Q: The target is phosphoribosyl-ATP pyrophosphatase from Actinomycetes, possibly one domain of it: MKTFESLFAELSEKAANQTPGSLTVDELGKGTHFIGKKIIEEAGETWIAAEYEGAERTAEEMSQLIYHLQVMMIDRGITLDDIYKNL

The starting binder is a nanobody: QVQLVESGGGLVQAGASLRLSCAASGSISSSGIITMGWYRQAPGKQRELVAAIDMGTGNANYADSVKGRFTISRDRAKNMVYLQMNSLKPEDTAVYYCNFFQLTELSIENSWGQGTQVTVSS

Structure prediction before any mutation:
Amino acid sequence: MKTFESLFAELSEKAANQTPGSLTVDELGKGTHFIGKKIIEEAGETWIAAEYEGAERTAEEMSQLIYHLQVMMIDRGITLDDIYKNL
Amino acid sequence: QVQLVESGGGLVQAGASLRLSCAASGSISSSGIITMGWYRQAPGKQRELVAAIDMGTGNANYADSVKGRFTISRDRAKNMVYLQMNSLKPEDTAVYYCNFFQLTELSIENSWGQGTQVTVSS
């Protein structure tokens, strides 16, 4: 089971290792504009799932949104502490 | 903050060699993981990984399209990374960007250079 913190640690390590074939490394390589488009896509899918597809699908889409938010955090050098101090 | 200065790009004929250099300066941690590498972006395409090296261990990764032709190396003391590009092909034509990634317990740094043009004529 992953948490927000353990997922972030995992993605940060993947980014640091620069492993070919990693989705995280691929998206970081494409850059901020690409990652930003993925965030918008996943947010839209979350909205549609909430309106029409039920709680299980909505949670799946929220998980994908969280994933891409964390990729953006890594892209911009934003840590968990940076997020939490604003909550 | 980390600043990156790339050099070594140019125009060459197919089959030639080039060597790219990148120097990192600024807030470089003595702890944690530091990986430097090269990405490239051809016109109309997404930027893609070419090669990366762990500055501490020297372990390197390569894209399949460059294996056997390109070699990444580092000078850890100078915080420099080099890309030796042999047997260049027109398909290698792109802007090559240096990347610096630093992960510590307290911080993440993900910095990009301005890019250097490599053009391989047929």
């Amino acid at each position: 089971m992953k948490t927000f913190e353990s997922l972030f640690a995992e993605l940060s390590e993947k980014a640091a290792n620069q492993t070919p074939g990693s989705l995280t490394v691929d998206e970081l390589g494409k850059g901020t504009h690409f990652i930003g488009k993925k965030i918008i896509e996943e947010a839209g899918e979350t909205w549609i799932a909430a309106e029409y597809e039920g709680a299980e699908r909505t949670a799946e889409e929220m998980s994908q949104l969280i994933y891409h938010l964390q990729v953006m955090m890594i892209d911009r050098g934003i840590t968990l502490d940076d997020i939490y101090k604003n909550l | 903050q980390v600043q990156l200065v790339e050099s070594g790009g140019g125009l060459v004929q197919a089959g030639a060699s080039l060597r790219l250099s990148c120097a990192a300066s600024g807030s470089i941690s003595s702890s944690g993981i530091i990986t430097m590498g090269w990405y490239r972006q051809a016109p109309g395409k997404q930027r893609e990984l070419v090669a990366a090296i762990d500055m501490g261990t020297g372990n390197a990764n390569y894209a399949d399209s460059v294996k056997g032709r390109f070699t990444i190396s580092r000078d850890r003391a100078k915080n420099m990374v080099y890309l030796q590009m042999n047997s260049l092909k027109p398909e290698d034509t792109a802007v090559y960007y240096c990347n610096f990634f630093q992960l510590t317990e307290l911080s993440i740094e993900n910095s990009w250079g301005q890019g250097t043009q490599v053009t391989v004529s047929s």

Where do they meet?

A: The site is mostly helical, taking in target Phe8, Ser12 to Pro20, Gly29, Lys30 and the stretch around Ile74. The nanobody uses all three CDR loops and part of its framework. Numbering is sequential along each chain. All structures and outcomes here are computed predictions, not measurements.

Q: Binder Leu103, in CDR3, rests against target Ser12 and Ala16. How does Leu103Ala alter recognition?

A: Predicted recognition worsens greatly, and no reliable bound arrangement emerges. A methyl group is probably too short to cover this patch of helix.

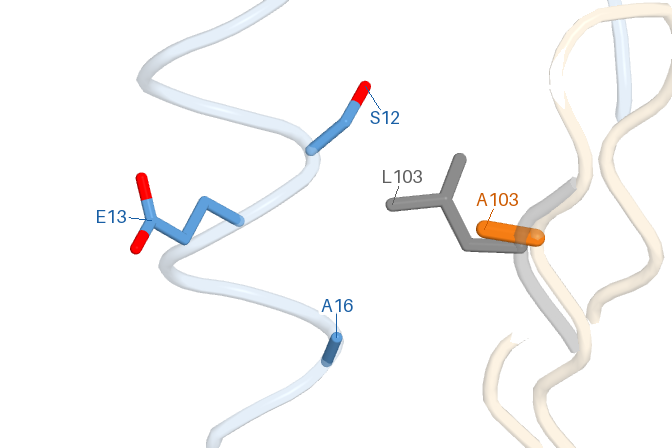
Leu103Ala beside target Ser12, Glu13 and Ala16, with the old side chain gray, the new one orange and target residues blue. Throughout, dashed lines are the polar contacts of just the one model drawn; the discussion ignores those that don't recur across predictions.

Q: In CDR1, Thr35 hydrogen-bonds to the backbone of target Ala16 and touches Gln18. Would Thr35Ile hold the target more firmly?

A: No, it is predicted to hold far less firmly. Its placement is uncertain, but isoleucine lacks the hydroxyl that likely anchors this position.

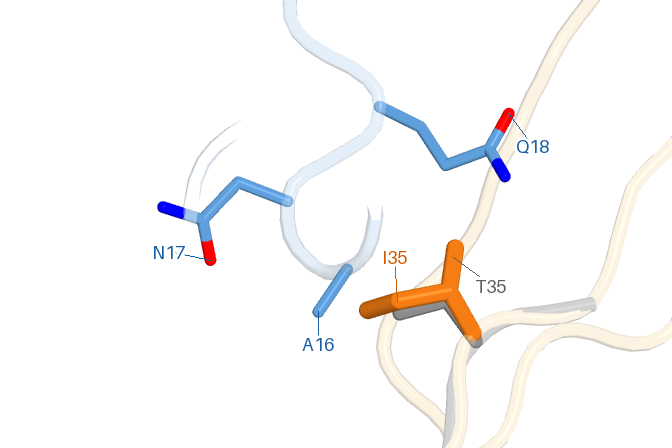
Thr35Ile, laid onto the parent's pose, near target Ala16, Asn17 and Gln18.

Q: CDR3's Leu106 only grazes target Thr79. What does Leu106Thr do to complex formation?

A: Complex formation is predicted to be favoured, and this variant becomes the parent. The smaller, more polar threonine makes the same marginal contact, so the contacts don't explain the gain.

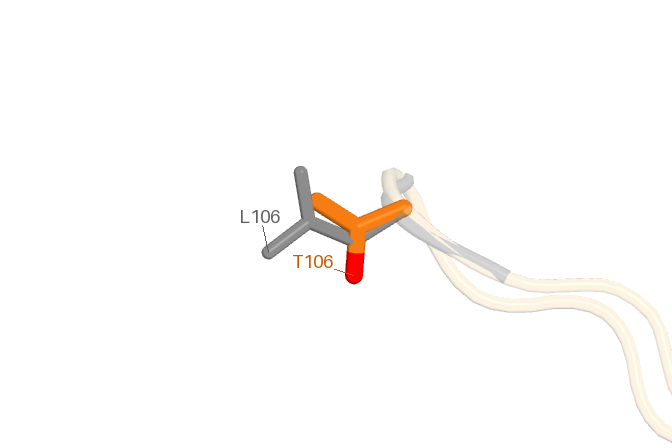
Leu106Thr, with no target residue close enough to draw.

Q: Leu103Phe puts a ring where the binder's leucine meets target Ser12 and Ala16. Is that a gain, a loss or neutral?

A: A large predicted loss. Phenylalanine keeps Ser12 but loses Ala16, suggesting that its flat ring fits the helix less well than branched leucine.

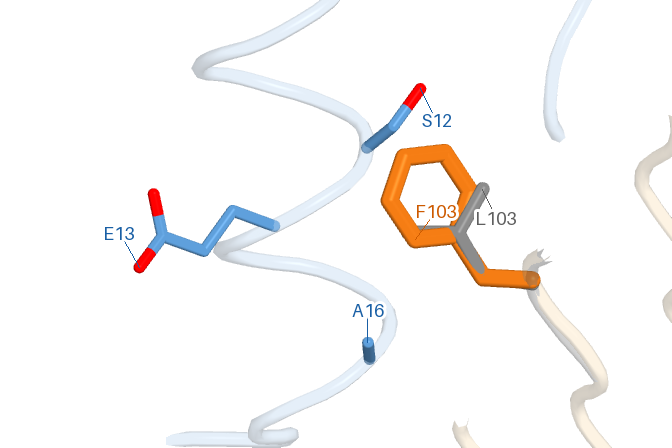
Leu103Phe beside target Ser12, Glu13 and Ala16.

Q: CDR1's Ile33 touches target Ala16. CDR2's Asn61 hydrogen-bonds to the target backbone at Asn17 and touches Pro20, while CDR3's Asn110 bonds to the backbone at Asp75. Do Ile33Ser, Asn61Met and Asn110Leu together improve or spoil binding?

A: They are expected to spoil it badly, leaving no dependable pose. Removing both hydrogen-bonding amides is a plausible cause, though no substitution can be singled out.

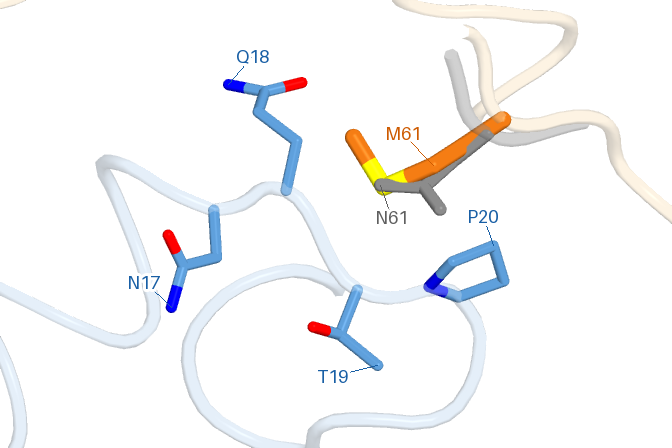
Asn61Met near target Asn17, Gln18, Thr19 and Pro20.

Q: Asp54, in CDR2, has no consistent target contact. True or false: Asp54Asn weakens binding.

A: False, predicted binding strengthens, and Asn54 joins Thr106 in the parent. The substitution removes a negative charge with little change in shape, but no new contact accounts for the result.

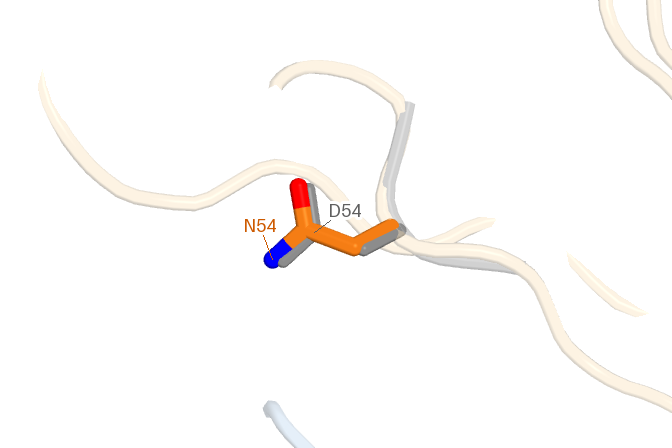
Asp54Asn, with no target residue near enough to show.

Q: CDR3's Phe101 lies against target Ala15, Ala16 and Ile74. How does Phe101Leu affect recognition?

A: Modelled recognition worsens sharply, and the binder cannot be placed with confidence. The large ring probably bridges these nonpolar residues in a way a smaller side chain cannot.

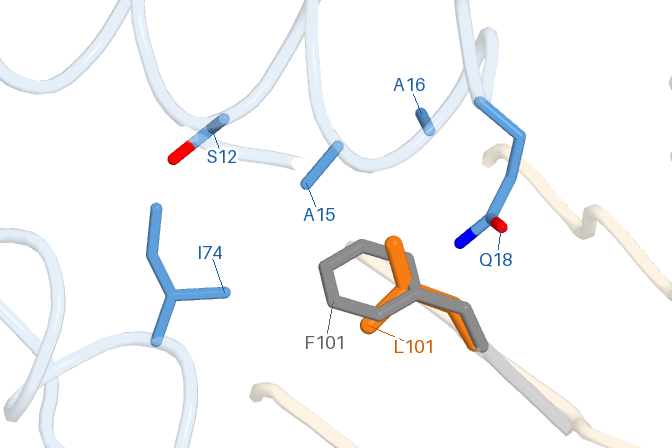
Phe101Leu among target Ser12, Ala15, Ala16, Gln18 and Ile74.

Q: Binder Ile33 touches target Ala16, while Thr57 and Ala60 in CDR2 make no lasting contact. Would Ile33Lys, Thr57Asp and Ala60Thr give a firmer hold?

A: No, the computed hold is less firm. Lys33 keeps the Ala16 contact and adds a salt bridge to target Glu13 and a hydrogen bond to Asn17. The other two remain disengaged, so the contacts leave the decline unexplained.

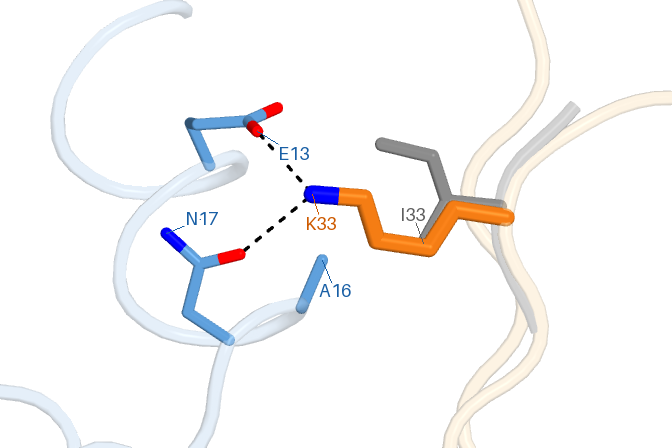
Ile33Lys beside target Glu13, Ala16 and Asn17.

Q: What does Ile33Lys alone, at that same contact with target Ala16, do to complex formation?

A: It is predicted to leave it about unchanged, so the parent keeps isoleucine. Both polar contacts appear again, perhaps offset by the cost of taking water away from charged groups. This suggests that Thr57Asp, Ala60Thr or both caused the previous decline.

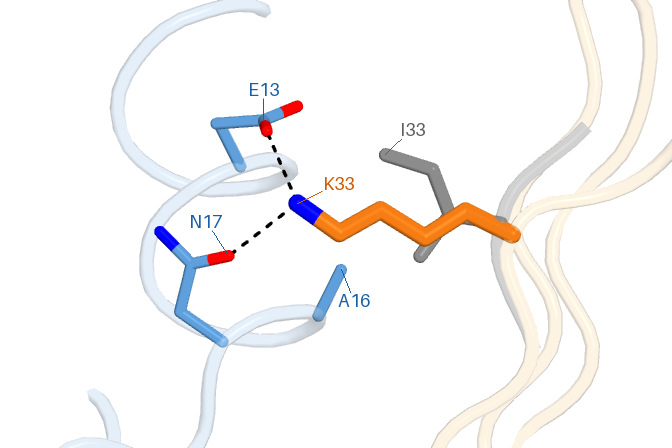
The single Ile33Lys substitution near target Glu13, Ala16 and Asn17.

Q: Now Ile33Lys, beside target Ala16, comes with Met36Arg in CDR1 and Ala60Thr, both at positions without steady contacts. Gain, loss or neutral?

A: A predicted loss. Lys33 reaches target Glu13 and Ala16 but lacks the Asn17 bond, and neither companion engages the target. Since lysine alone is neutral, the companions are the likelier cause, possibly through the nanobody's own structure.

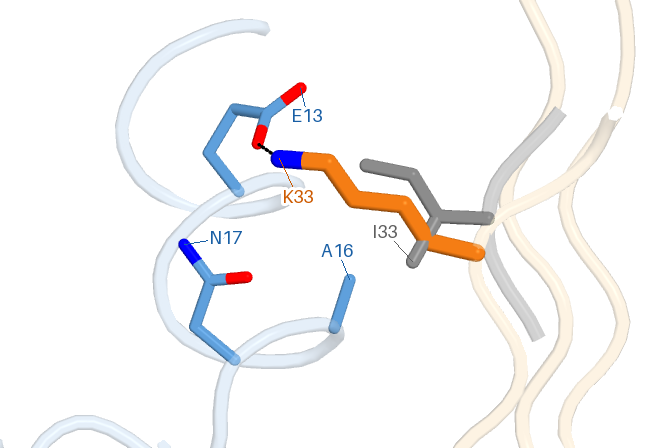
Ile33Lys in this combination, with target Glu13, Ala16 and Asn17.

Q: In CDR3, Phe101 and Leu103 cover the patch around target Ala16, and Ser107 brushes Thr79. Do Phe101Leu, Leu103His and Ser107Arg improve binding or spoil it?

A: They are predicted to spoil it severely, with no trustworthy pose. Phe101Leu is very damaging alone and may suffice to explain this.

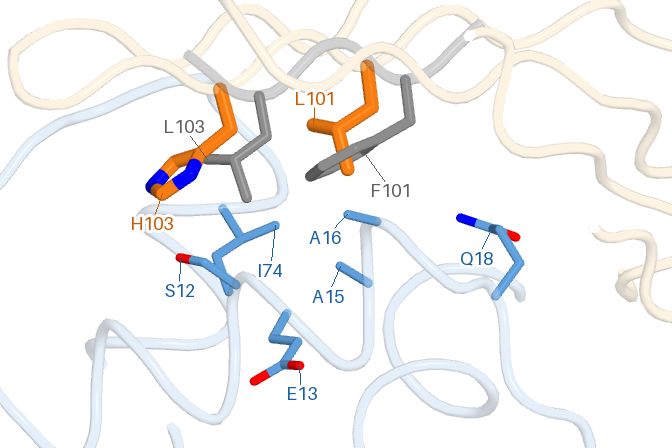
Phe101Leu and Leu103His with target Ser12, Glu13, Ala15, Ala16, Gln18 and Ile74.

Q: True or false: Leu103Tyr, replacing the binder's leucine over target Ser12 and Ala16, weakens binding.

A: True, modelled binding is weaker. Tyrosine keeps both contacts, which may be why it costs less than phenylalanine, but leucine's size and shape still seem to suit the spot better.

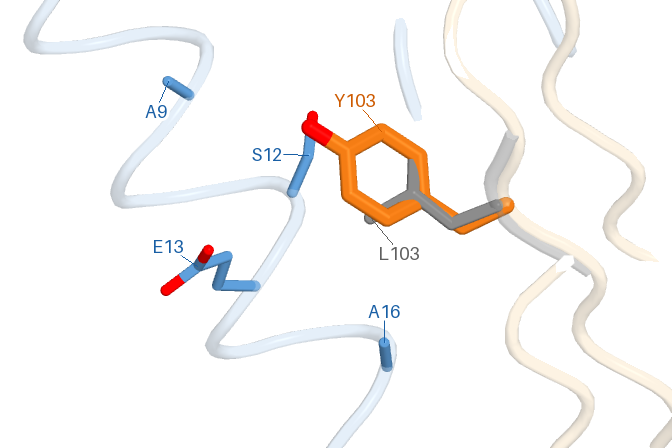
Leu103Tyr beside target Ala9, Ser12, Glu13 and Ala16.

Q: Binder Thr35 bonds to the target's Ala16 backbone, Leu103 covers Ser12 and Ala16, and Thr106 skims Thr79. How do Thr35Tyr, Leu103Phe and Thr106Val alter recognition?

A: Predicted recognition becomes far worse, and the bound geometry is uncertain. Leu103Phe is harmful alone, and a bulky tyrosine at 35 could add to that, but their shares cannot be separated.

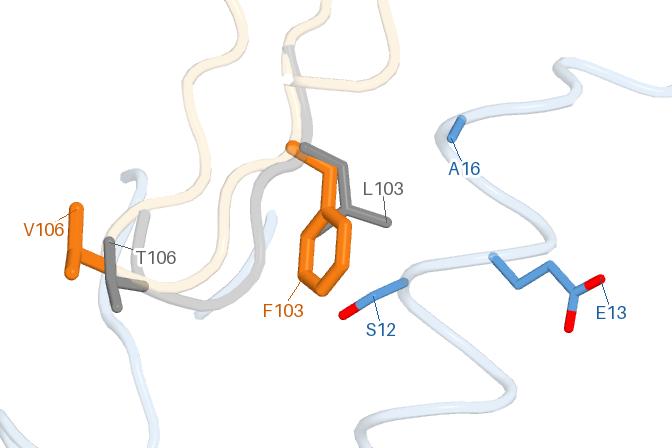
Leu103Phe and Thr106Val, laid onto the parent's pose, with target Ser12, Glu13 and Ala16.

Q: Ser29 in CDR1 and Glu109 in CDR3 lack steady contacts, while Ile33 touches target Ala16. Would Ser29Leu, Ile33Lys and Glu109Thr hold the target more firmly?

A: Yes, the predicted hold is firmer, and all three enter the parent. Lys33 contacts target Glu13, Ala16 and Asn17, while Leu29 and Thr109 stay unengaged. Elsewhere, framework Tyr39 now packs against target Gln18, and CDR3's Ile108 against Ile74. A subtle reseating may be responsible, but the credit belongs to the combination.

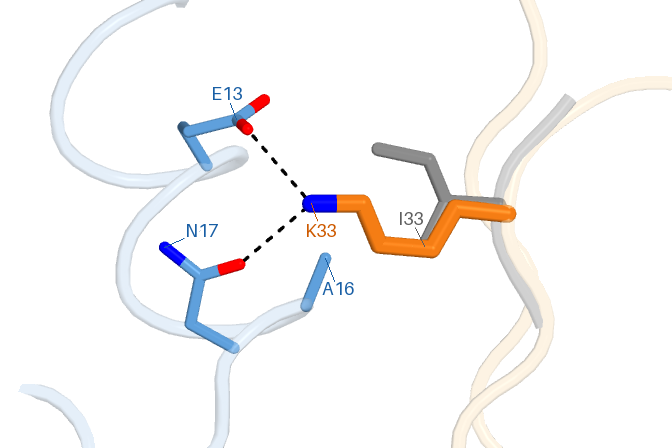
Ile33Lys in this variant, beside target Glu13, Ala16 and Asn17.

Q: Binder Asn61 bonds to the target's Asn17 backbone and touches Pro20. What is the outlook for complex formation with Asn61Gln?

A: It is predicted to be disfavoured. Glutamine keeps the hydrogen bond but leans on Gln18 instead of Pro20. Binder Leu103 gains target Glu13, but Thr35 and Tyr39 lose their packing against Gln18, and framework Leu49 loses Pro20. The extra methylene probably nudges these neighbours out of position.

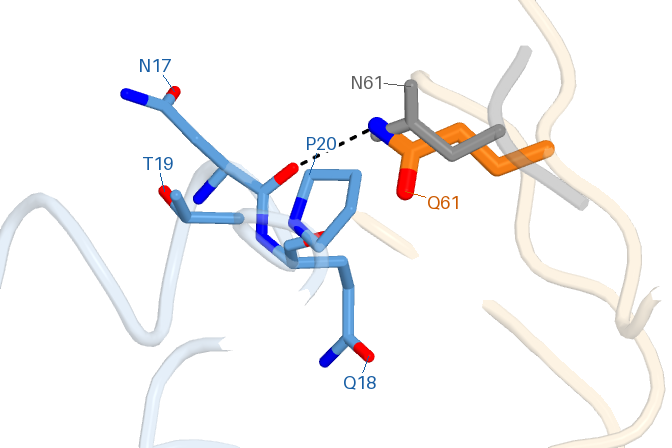
Asn61Gln near target Asn17, Gln18, Thr19 and Pro20.

Q: Binder Phe101 spans target Ala15, Ala16 and Ile74. Is Phe101Val a gain, a loss or neutral?

A: A large computed loss. Valine reaches only Ala16. Binder Ile108 leaves target Phe8 and Gly77 and picks up Ser12, Leu103 gains Glu13, and Asn110 loses its bond to Asp75. The ring likely helps position the surrounding CDR3 loop.

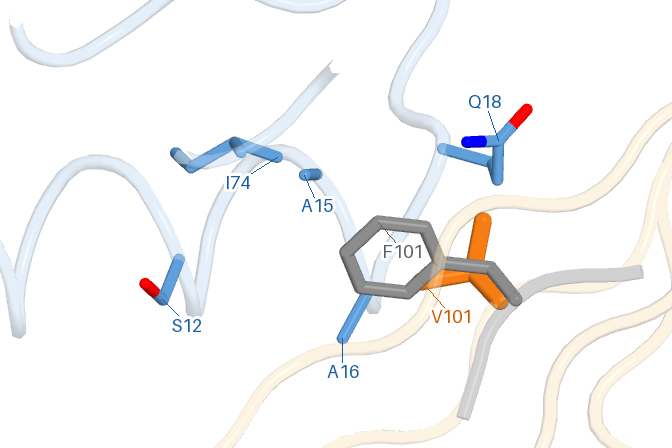
Phe101Val among target Ser12, Ala15, Ala16, Gln18 and Ile74.

Q: Which design is best overall?

A: The one carrying Ser29Leu, Ile33Lys, Asp54Asn, Leu106Thr and Glu109Thr. It is predicted to bind far better than the start, with a confidently modelled interface: QVQLVESGGGLVQAGASLRLSCAASGSILSSGKITMGWYRQAPGKQRELVAAINMGTGNANYADSVKGRFTISRDRAKNMVYLQMNSLKPEDTAVYYCNFFQLTETSITNSWGQGTQVTVSS

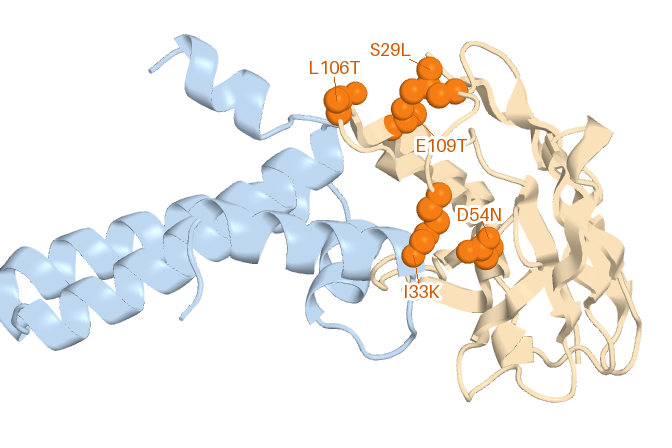
The final complex, with the target pale blue, the binder pale orange and the substituted side chains as orange spheres.

Q: What does this target want from a binder?

A: The predictions favour a closely fitted nonpolar core: binder Phe101 across target Ala15, Ala16 and Ile74, Leu103 over Ser12 and Ala16, and Ile108 against Phe8, Ile74 and Gly77. Around it, the binder's short polar Thr35, Asn61 and Asn110 hydrogen-bond to the target backbone. Binder Tyr39 and Asn99 bond to target Gln18, and Arg47 to the Gly29 backbone, although these three and Ile108 are never varied.

They argue against shrinking 101, putting alanine or a ring at 103, making 35 nonpolar or lengthening 61. Lysine at 33 is tolerated, but its salt bridge brings no predicted benefit alone. The favoured variants leave the core intact and change its outskirts, with a smaller polar residue at 106, a neutral one at 54, and Leu29, Lys33 and Thr109 together.